# Mutating a minibinder against an ADR1-like disease resistance protein

Target sequence: MPSALSLSITNCHLLQNLPYDLGNISQLRILMLSALPGLKELPVSIGKLEELEYLDISVCERLKELPKEIGQLKKLREFDTRGCSRLRRLPTAVCELSSLKLVVCDEKIGKQWMRAKNISIPELTVEIVEARFSLEWLDD

Starting binder sequence: MIRRIRNRDRMTFPNEGLSEEEMEELLRLAEKLFGPEARPALDEVRERVRRGERPREVEVYWDGERFRPIVR

The target is an ADR1-like disease resistance protein from Cryptomeria japonica, possibly a single domain of it. The site comprises its strand from Ser6 to Thr10, neighboring loops, and the helical residues Asp21, Leu22 and Asn24. The 72-residue binder pairs its first strand with the target's and lays its first helix alongside.

All structures and effects on binding come from computational prediction, not measurement. Each step mutates the reference, the best design so far, which is initially the starting binder.

## Step 1: L33V

In the presence of L33V, predicted binding is greatly diminished. Leu33, in the binder's first helix, rests against target Ile9 and Pro19. With valine, no reliable complex emerges, perhaps because the shorter side chain fills this space poorly in the starting arrangement.

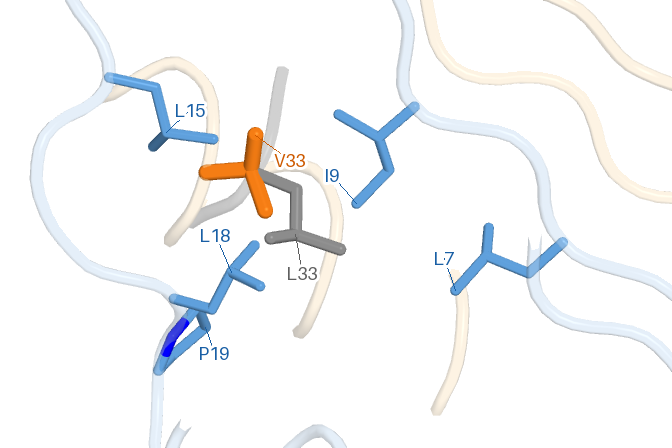
L33V near target Ile9, Leu15 and Pro19, with the old side chain gray, the new one orange and target residues blue. Here and below, any dashes link polar atoms that lie close in one sampled model; a bond that most other predictions lack is treated as absent in the text.

## Step 2: L33N

Provided N33 replaces leucine, the binder's hold is expected to loosen sharply. The L33N binder cannot be placed with confidence. Asparagine is close to leucine in size, but its polar amide probably suits target Ile9 and Pro19 badly.

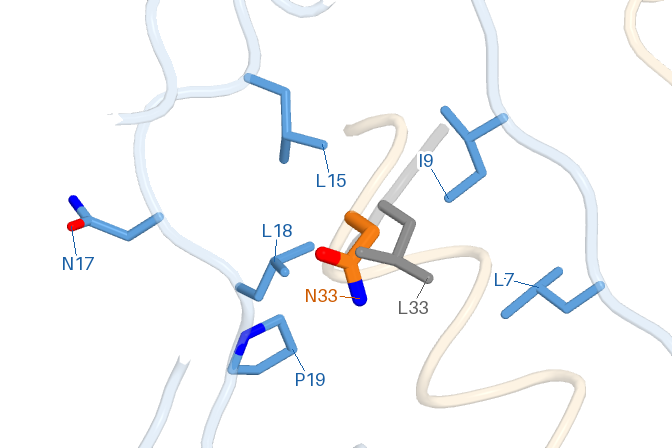
L33N, overlaid on the reference pose, near target Ile9, Leu15 and Pro19.

## Step 3: R8F

Predicted binding strength for the R8F variant is far lower than for the reference. Binder loop residue Arg8 only grazes target Ser8 and Thr10, yet phenylalanine leaves the binding mode unresolved. Such faint contacts do not explain the loss.

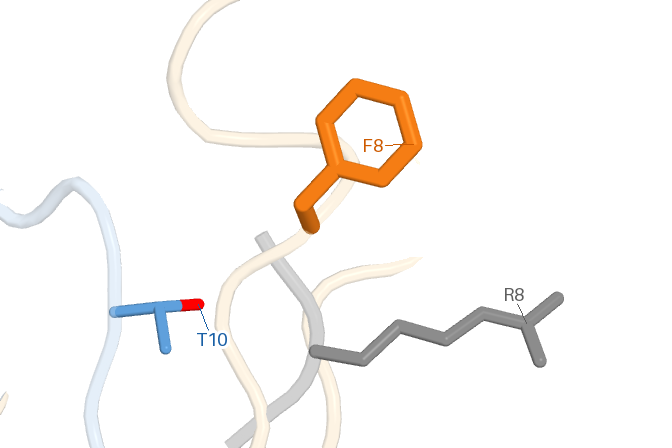
R8F, overlaid on the reference pose, beside target Thr10.

## Step 4: P14S + E25Q + L33V

The computed affinity conferred by P14S + E25Q + L33V far exceeds that of the reference, and this variant becomes the new reference.

Pro14, in the binder's strand, lay against target Leu5; Ser14 forms a backbone hydrogen bond with target Ser6. In the helix, Glu25 touched target Asn24 and Ile25, whereas Gln25 hydrogen-bonds to the Asn24 backbone. Val33 meets target Leu15 as well as Ile9 and Pro19.

The strand pairing also slides: binder Arg10 trades target Ser8 for Thr10, and binder Thr12 now pairs with Ser8. In the preceding loop, binder Arg6 reaches target Leu14, and Asp9 moves from target Ile9 to Cys12. Serine supplies the backbone NH that proline lacks, which may permit this register, and the repositioning may explain why valine is now accommodated. No mutation can be credited individually.

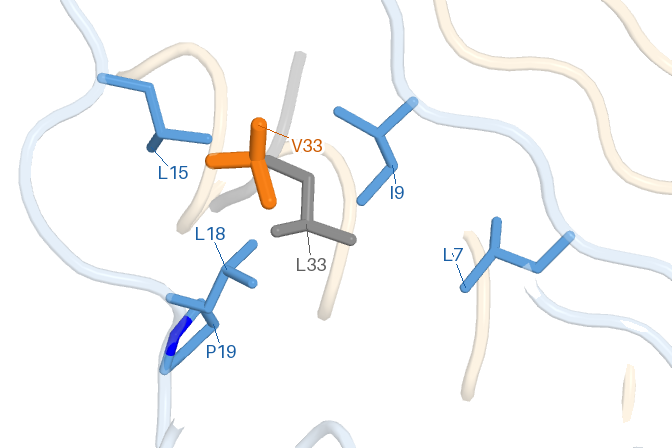
L33V near target Ile9, Leu15 and Pro19.

## Step 5: F13Y + E22S + L29K

Introduced into the binder, F13Y + E22S + L29K gives a predicted affinity that is severely compromised. In the reference, strand residue Phe13 touches target Leu7; in the helix, Glu22 brushes target Leu5 and Gln27, and Leu29 covers target Pro19 and Leu22. The variant has no dependable placement. Adding a hydroxyl and a charge at nonpolar contacts may be responsible, but the effects are not separated.

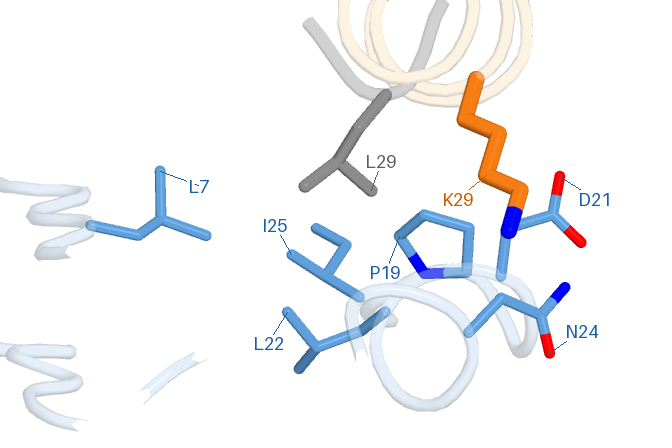
L29K, overlaid on the reference pose, near target Pro19, Asp21 and Leu22.

## Step 6: M11Y + T12L + V33I

In the presence of M11Y + T12L + V33I, modelled binding is much diminished. On the binder's strand, Tyr11 keeps methionine's contacts with target Leu7 and Ile9, and Leu12 keeps the backbone bond to target Ser8. Ile33 retains target Leu15 and Pro19 but loses Ile9, while binder Arg6 leaves target Leu14. Added bulk may disturb the fit, though the responsible position is unclear.

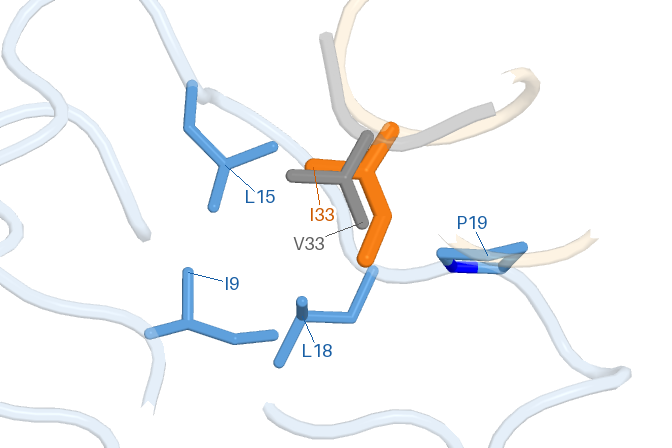
V33I near target Ile9, Leu15 and Pro19.

## Step 7: M11L

Provided M11L is present, the binder's hold is predicted to tighten, and the mutation is carried into the reference. Like methionine, Leu11 lies against target Leu7 and Ile9, and binder Leu26 now reaches Leu7 too. The branched, less flexible side chain plausibly lets strand and helix settle together around this hydrophobic patch.

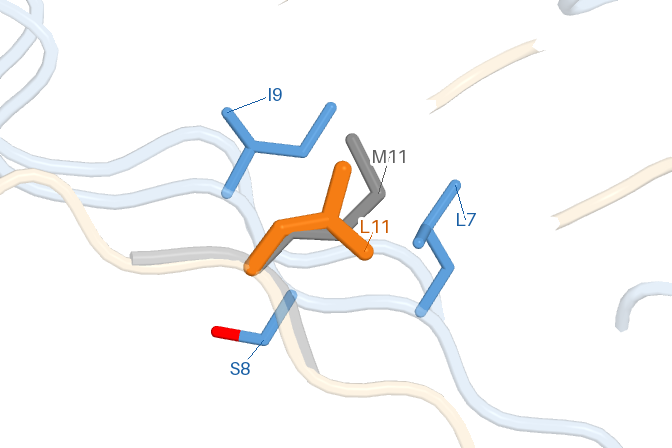
M11L beside target Leu7, Ser8 and Ile9.

## Step 8: R4T + N7Y + N15D

Computed binding strength for the R4T + N7Y + N15D variant is far below that of the reference. All three lie in binder loops. Thr4 loses arginine's contact with target Leu14, and Tyr7 gives up target His13, merely skimming Thr10 and Asn11. Asp15 still touches target Leu5 but loses the hydrogen bond to its backbone. Loosening at both ends of the paired strand may account for the result.

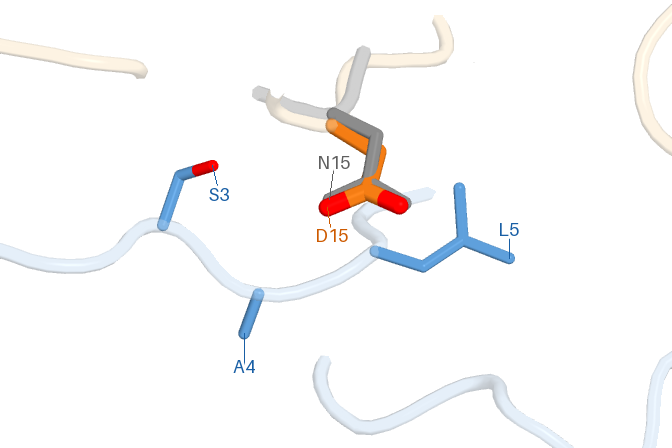
N15D near target Ser3, Ala4 and Leu5.

## Step 9: N15V

The predicted affinity conferred by N15V trails far behind that of the reference. Binder Asn15 both touches target Leu5 and hydrogen-bonds to its backbone; valine makes no lasting contact. Binder Ser14 gains hydrogen bonds to the backbone of target Ala4 and Ser6, but these apparently cannot replace the amide's anchoring role.

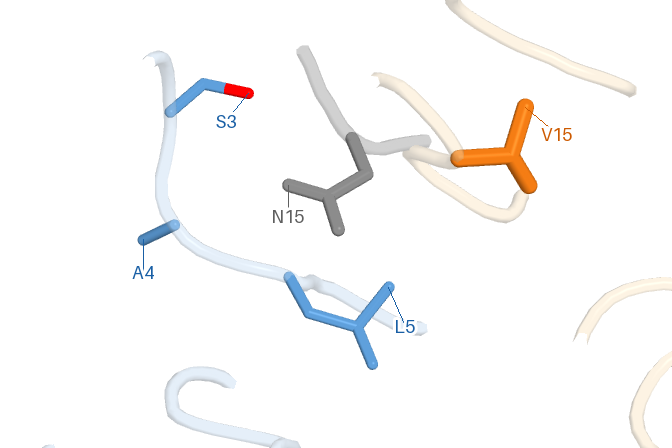
N15V near target Ser3, Ala4 and Leu5.

## Step 10: T12F

Introduced into the binder, T12F gives an expected affinity that is heavily compromised. The backbone bond to target Ser8 survives, but the binder repositions, with its Ile2 reaching target Trp137 and its Arg6 and Leu26 leaving target Leu14 and Leu7. Threonine favors strands and is compact, so a larger hydrophobic residue may fit less well here, consistent with T12L in step 6.

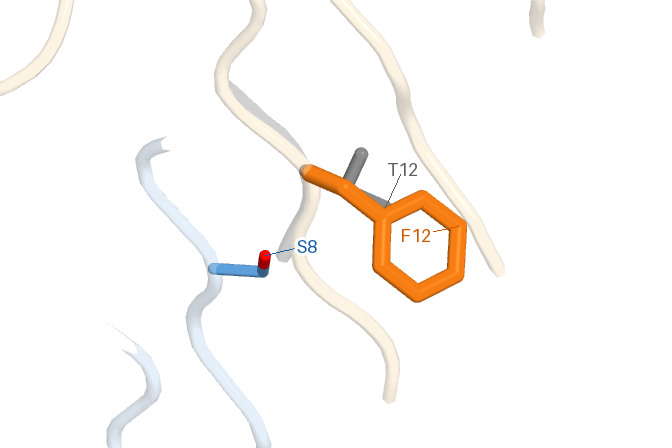
T12F beside target Ser8.

## Step 11: L11E

In the presence of L11E, predicted binding is drastically diminished. Binder Leu11 covers target Leu7 and Ile9, and with glutamate no credible complex forms. Burying a carboxylate against these hydrocarbon side chains would cost it its water without supplying a polar partner.

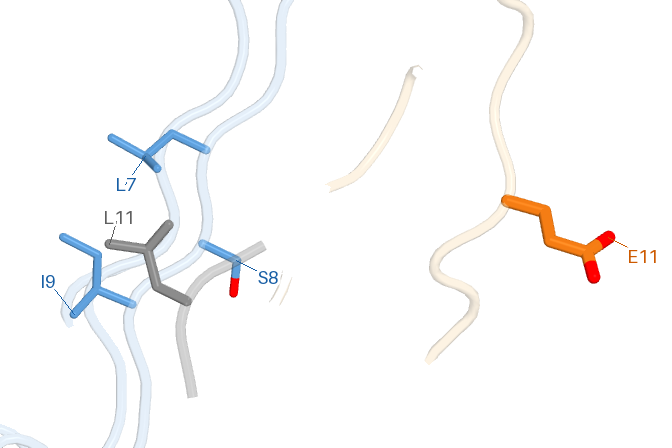
L11E, overlaid on the reference pose, beside target Leu7 and Ile9.

## Step 12: D9A

Provided D9A is present, the modelled hold on the target loosens considerably. Alanine keeps this binder loop's contact with target Cys12, but binder Arg6 and Leu26 lose target Leu14 and Leu7. Aspartate often stabilizes turns and may shape this one; the local contact alone offers no explanation.

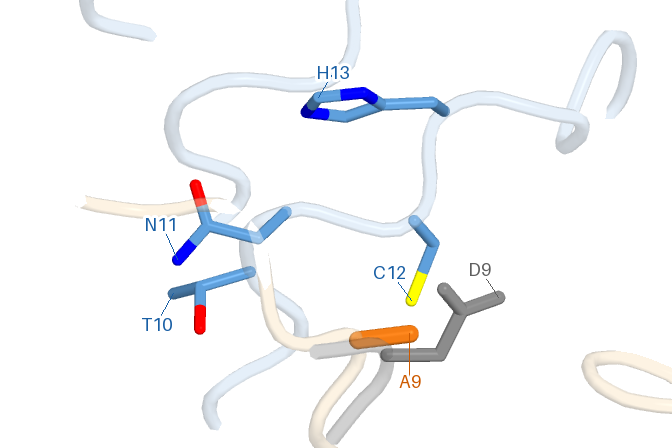
D9A near target Asn11, Cys12 and His13.

## Step 13: Q25S

Predicted binding strength for the Q25S variant is about level with the reference, which keeps Gln25. Serine forfeits the hydrogen bond from the binder's helix to the backbone of target Asn24 and only brushes target Ile25. That bond therefore seems to contribute little, perhaps because water can substitute for it.

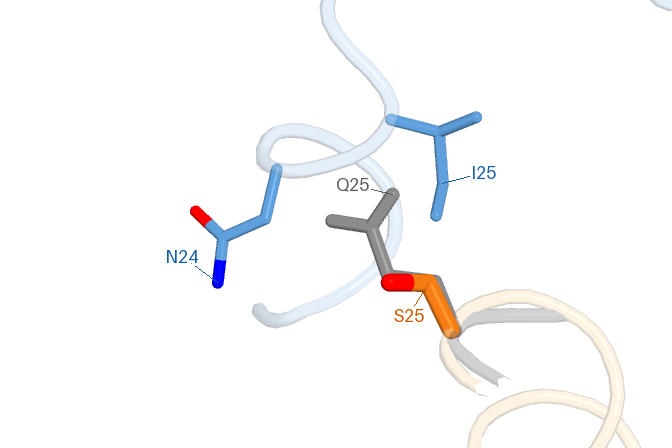
Q25S near target Asn24 and Ile25.

## Step 14: D9L

The computed affinity conferred by D9L falls far short of the reference's. Binder position 9 leaves target Cys12 for Leu7 and Ile9, and the strand slips: binder Arg10 pairs with target Ser8 instead of Thr10, and binder Leu11 loses Ile9. Leucine seems to compete for the hydrophobic patch. As with alanine, losing aspartate may also unsettle the loop.

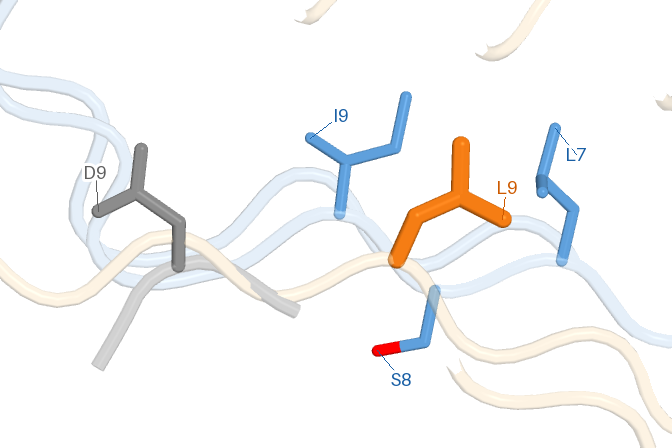
D9L near target Leu7, Ser8 and Ile9, with the reference binder overlaid on the new pose.

## Step 15: R10W + L11P + F34L

Introduced into the binder, R10W + L11P + F34L gives a predicted affinity that is badly compromised. In the reference, Arg10 pairs with target Thr10, Leu11 covers target Leu7 and Ile9, and helix residue Phe34 touches target Cys12. The variant finds no well-defined position. Proline within the paired strand is a likely cause, although it is not isolated here.

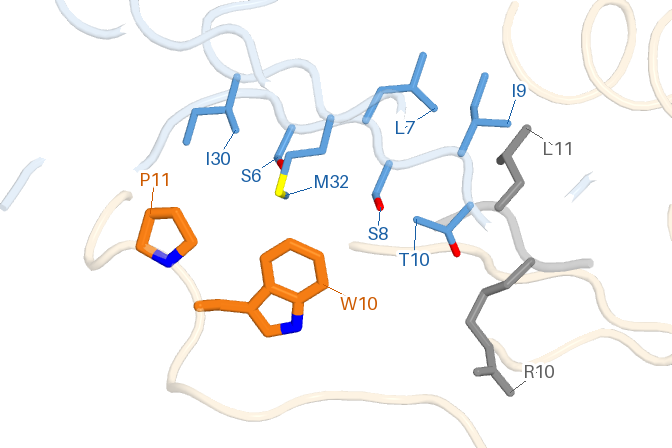
R10W and L11P, overlaid on the reference pose, along target Ser6 to Thr10.

## Step 16: N15D

In the presence of N15D alone, computed binding is strongly diminished, so this mutation could suffice to explain step 8. Binder Asp15 still touches target Leu5, but hydrogen-bonds to target Ser3 instead of the Leu5 backbone. Neither aspartate nor valine has asparagine's side-chain hydrogen bond donor, suggesting that this group is what matters.

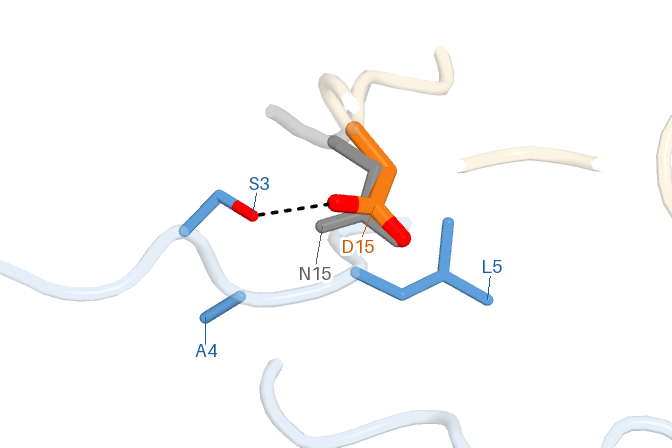
N15D near target Ser3, Ala4 and Leu5.

## Step 17: V33M

Provided V33M is present, the binder's hold is expected to loosen markedly. Met33 keeps target Ile9 and Pro19 but loses Leu15. The binder moves, and its Arg6, Glu16 and Leu26 all lose target contacts. In this strand register, a side chain larger than valine may push the helix out of place.

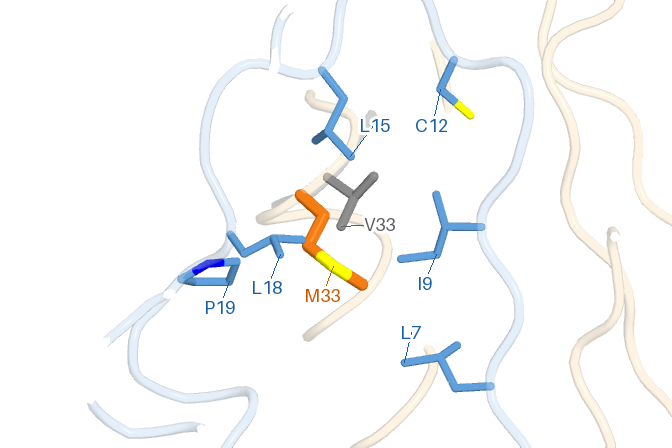
V33M near target Ile9, Leu15 and Pro19.

## Step 18: R3L

Modelled binding strength for the R3L variant is much lower than for the reference. Neither residue consistently touches the target from this binder loop. Binder Arg8 gains target His13 and Asp9 pairs with target Asn11, while binder Arg6 and Leu26 lose their hold on target Leu14 and Leu7. The effect appears indirect, and its cause is unclear.

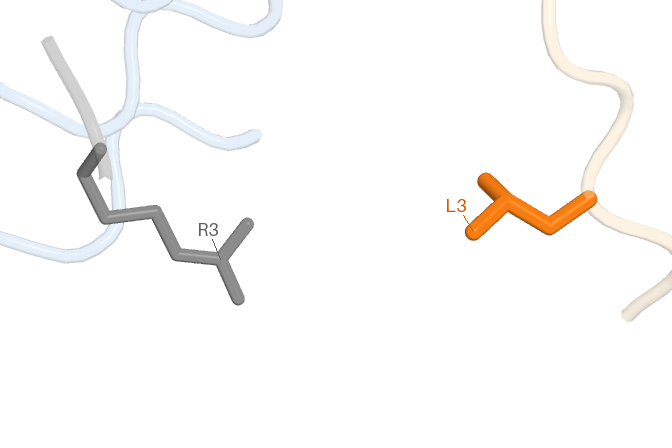
R3L, with the reference binder overlaid on the new pose and no target residue near enough to draw.

## Step 19: S14D

The predicted affinity conferred by S14D trails that of the reference by a wide margin. Asp14 keeps the backbone bond to target Ser6, but binder Glu16 and Leu26 lose target Ser3 and Leu7. A free backbone NH is evidently not enough; aspartate's charge or weak strand preference may be the difficulty.

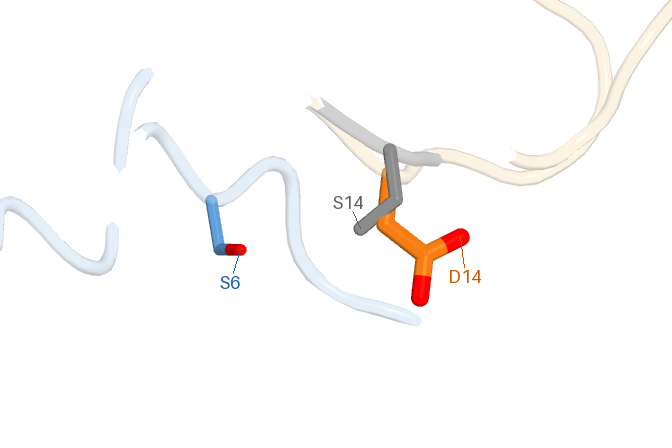
S14D beside target Ser6.

## The resulting design

The best design is that of step 7, carrying M11L + P14S + E25Q + L33V. Its interface is confidently modelled, and it is predicted to bind far better than the starting binder.

Final binder sequence: MIRRIRNRDRLTFSNEGLSEEEMEQLLRLAEKVFGPEARPALDEVRERVRRGERPREVEVYWDGERFRPIVR

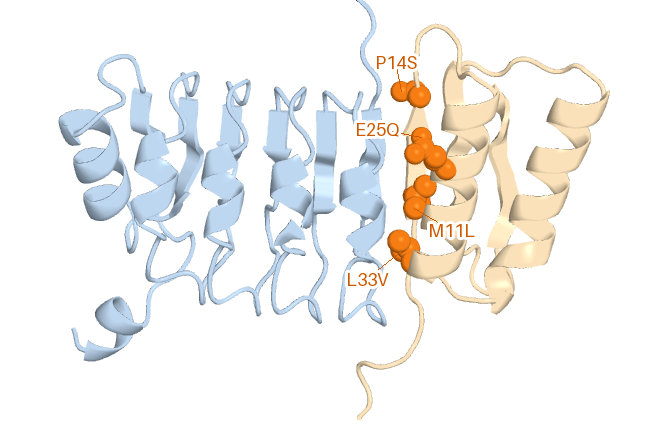
The final complex, with the target pale blue, the binder pale orange and side chains that differ from the start as orange spheres.

## What the target asks of a binder

The predictions favor a strand whose positions 10, 12 and 14 pair through the backbone with target Thr10, Ser8 and Ser6. Threonine suits position 12 and serine position 14, while Asn15 secures the strand's end at the backbone of target Leu5.

They also favor a closely fitted hydrophobic layer: binder Leu11, Phe13 and Leu26 around target Leu7, Leu29 over target Pro19 and Leu22, and Val33 against target Ile9, Leu15 and Pro19. Valine is favored only in the company of the other step 4 mutations. Binder Lys32 adds a salt bridge to target Asp21, and position 25 accepts either glutamine or serine.

The predictions disfavor charged or polar residues at binder positions 11 and 33, proline in the paired strand, extra bulk at 12 or 33, and aspartate at 14 or 15. They also argue against hydrophobic replacements for binder Arg3, Arg8 and Asp9, even where these loop residues make little or no direct contact with the target.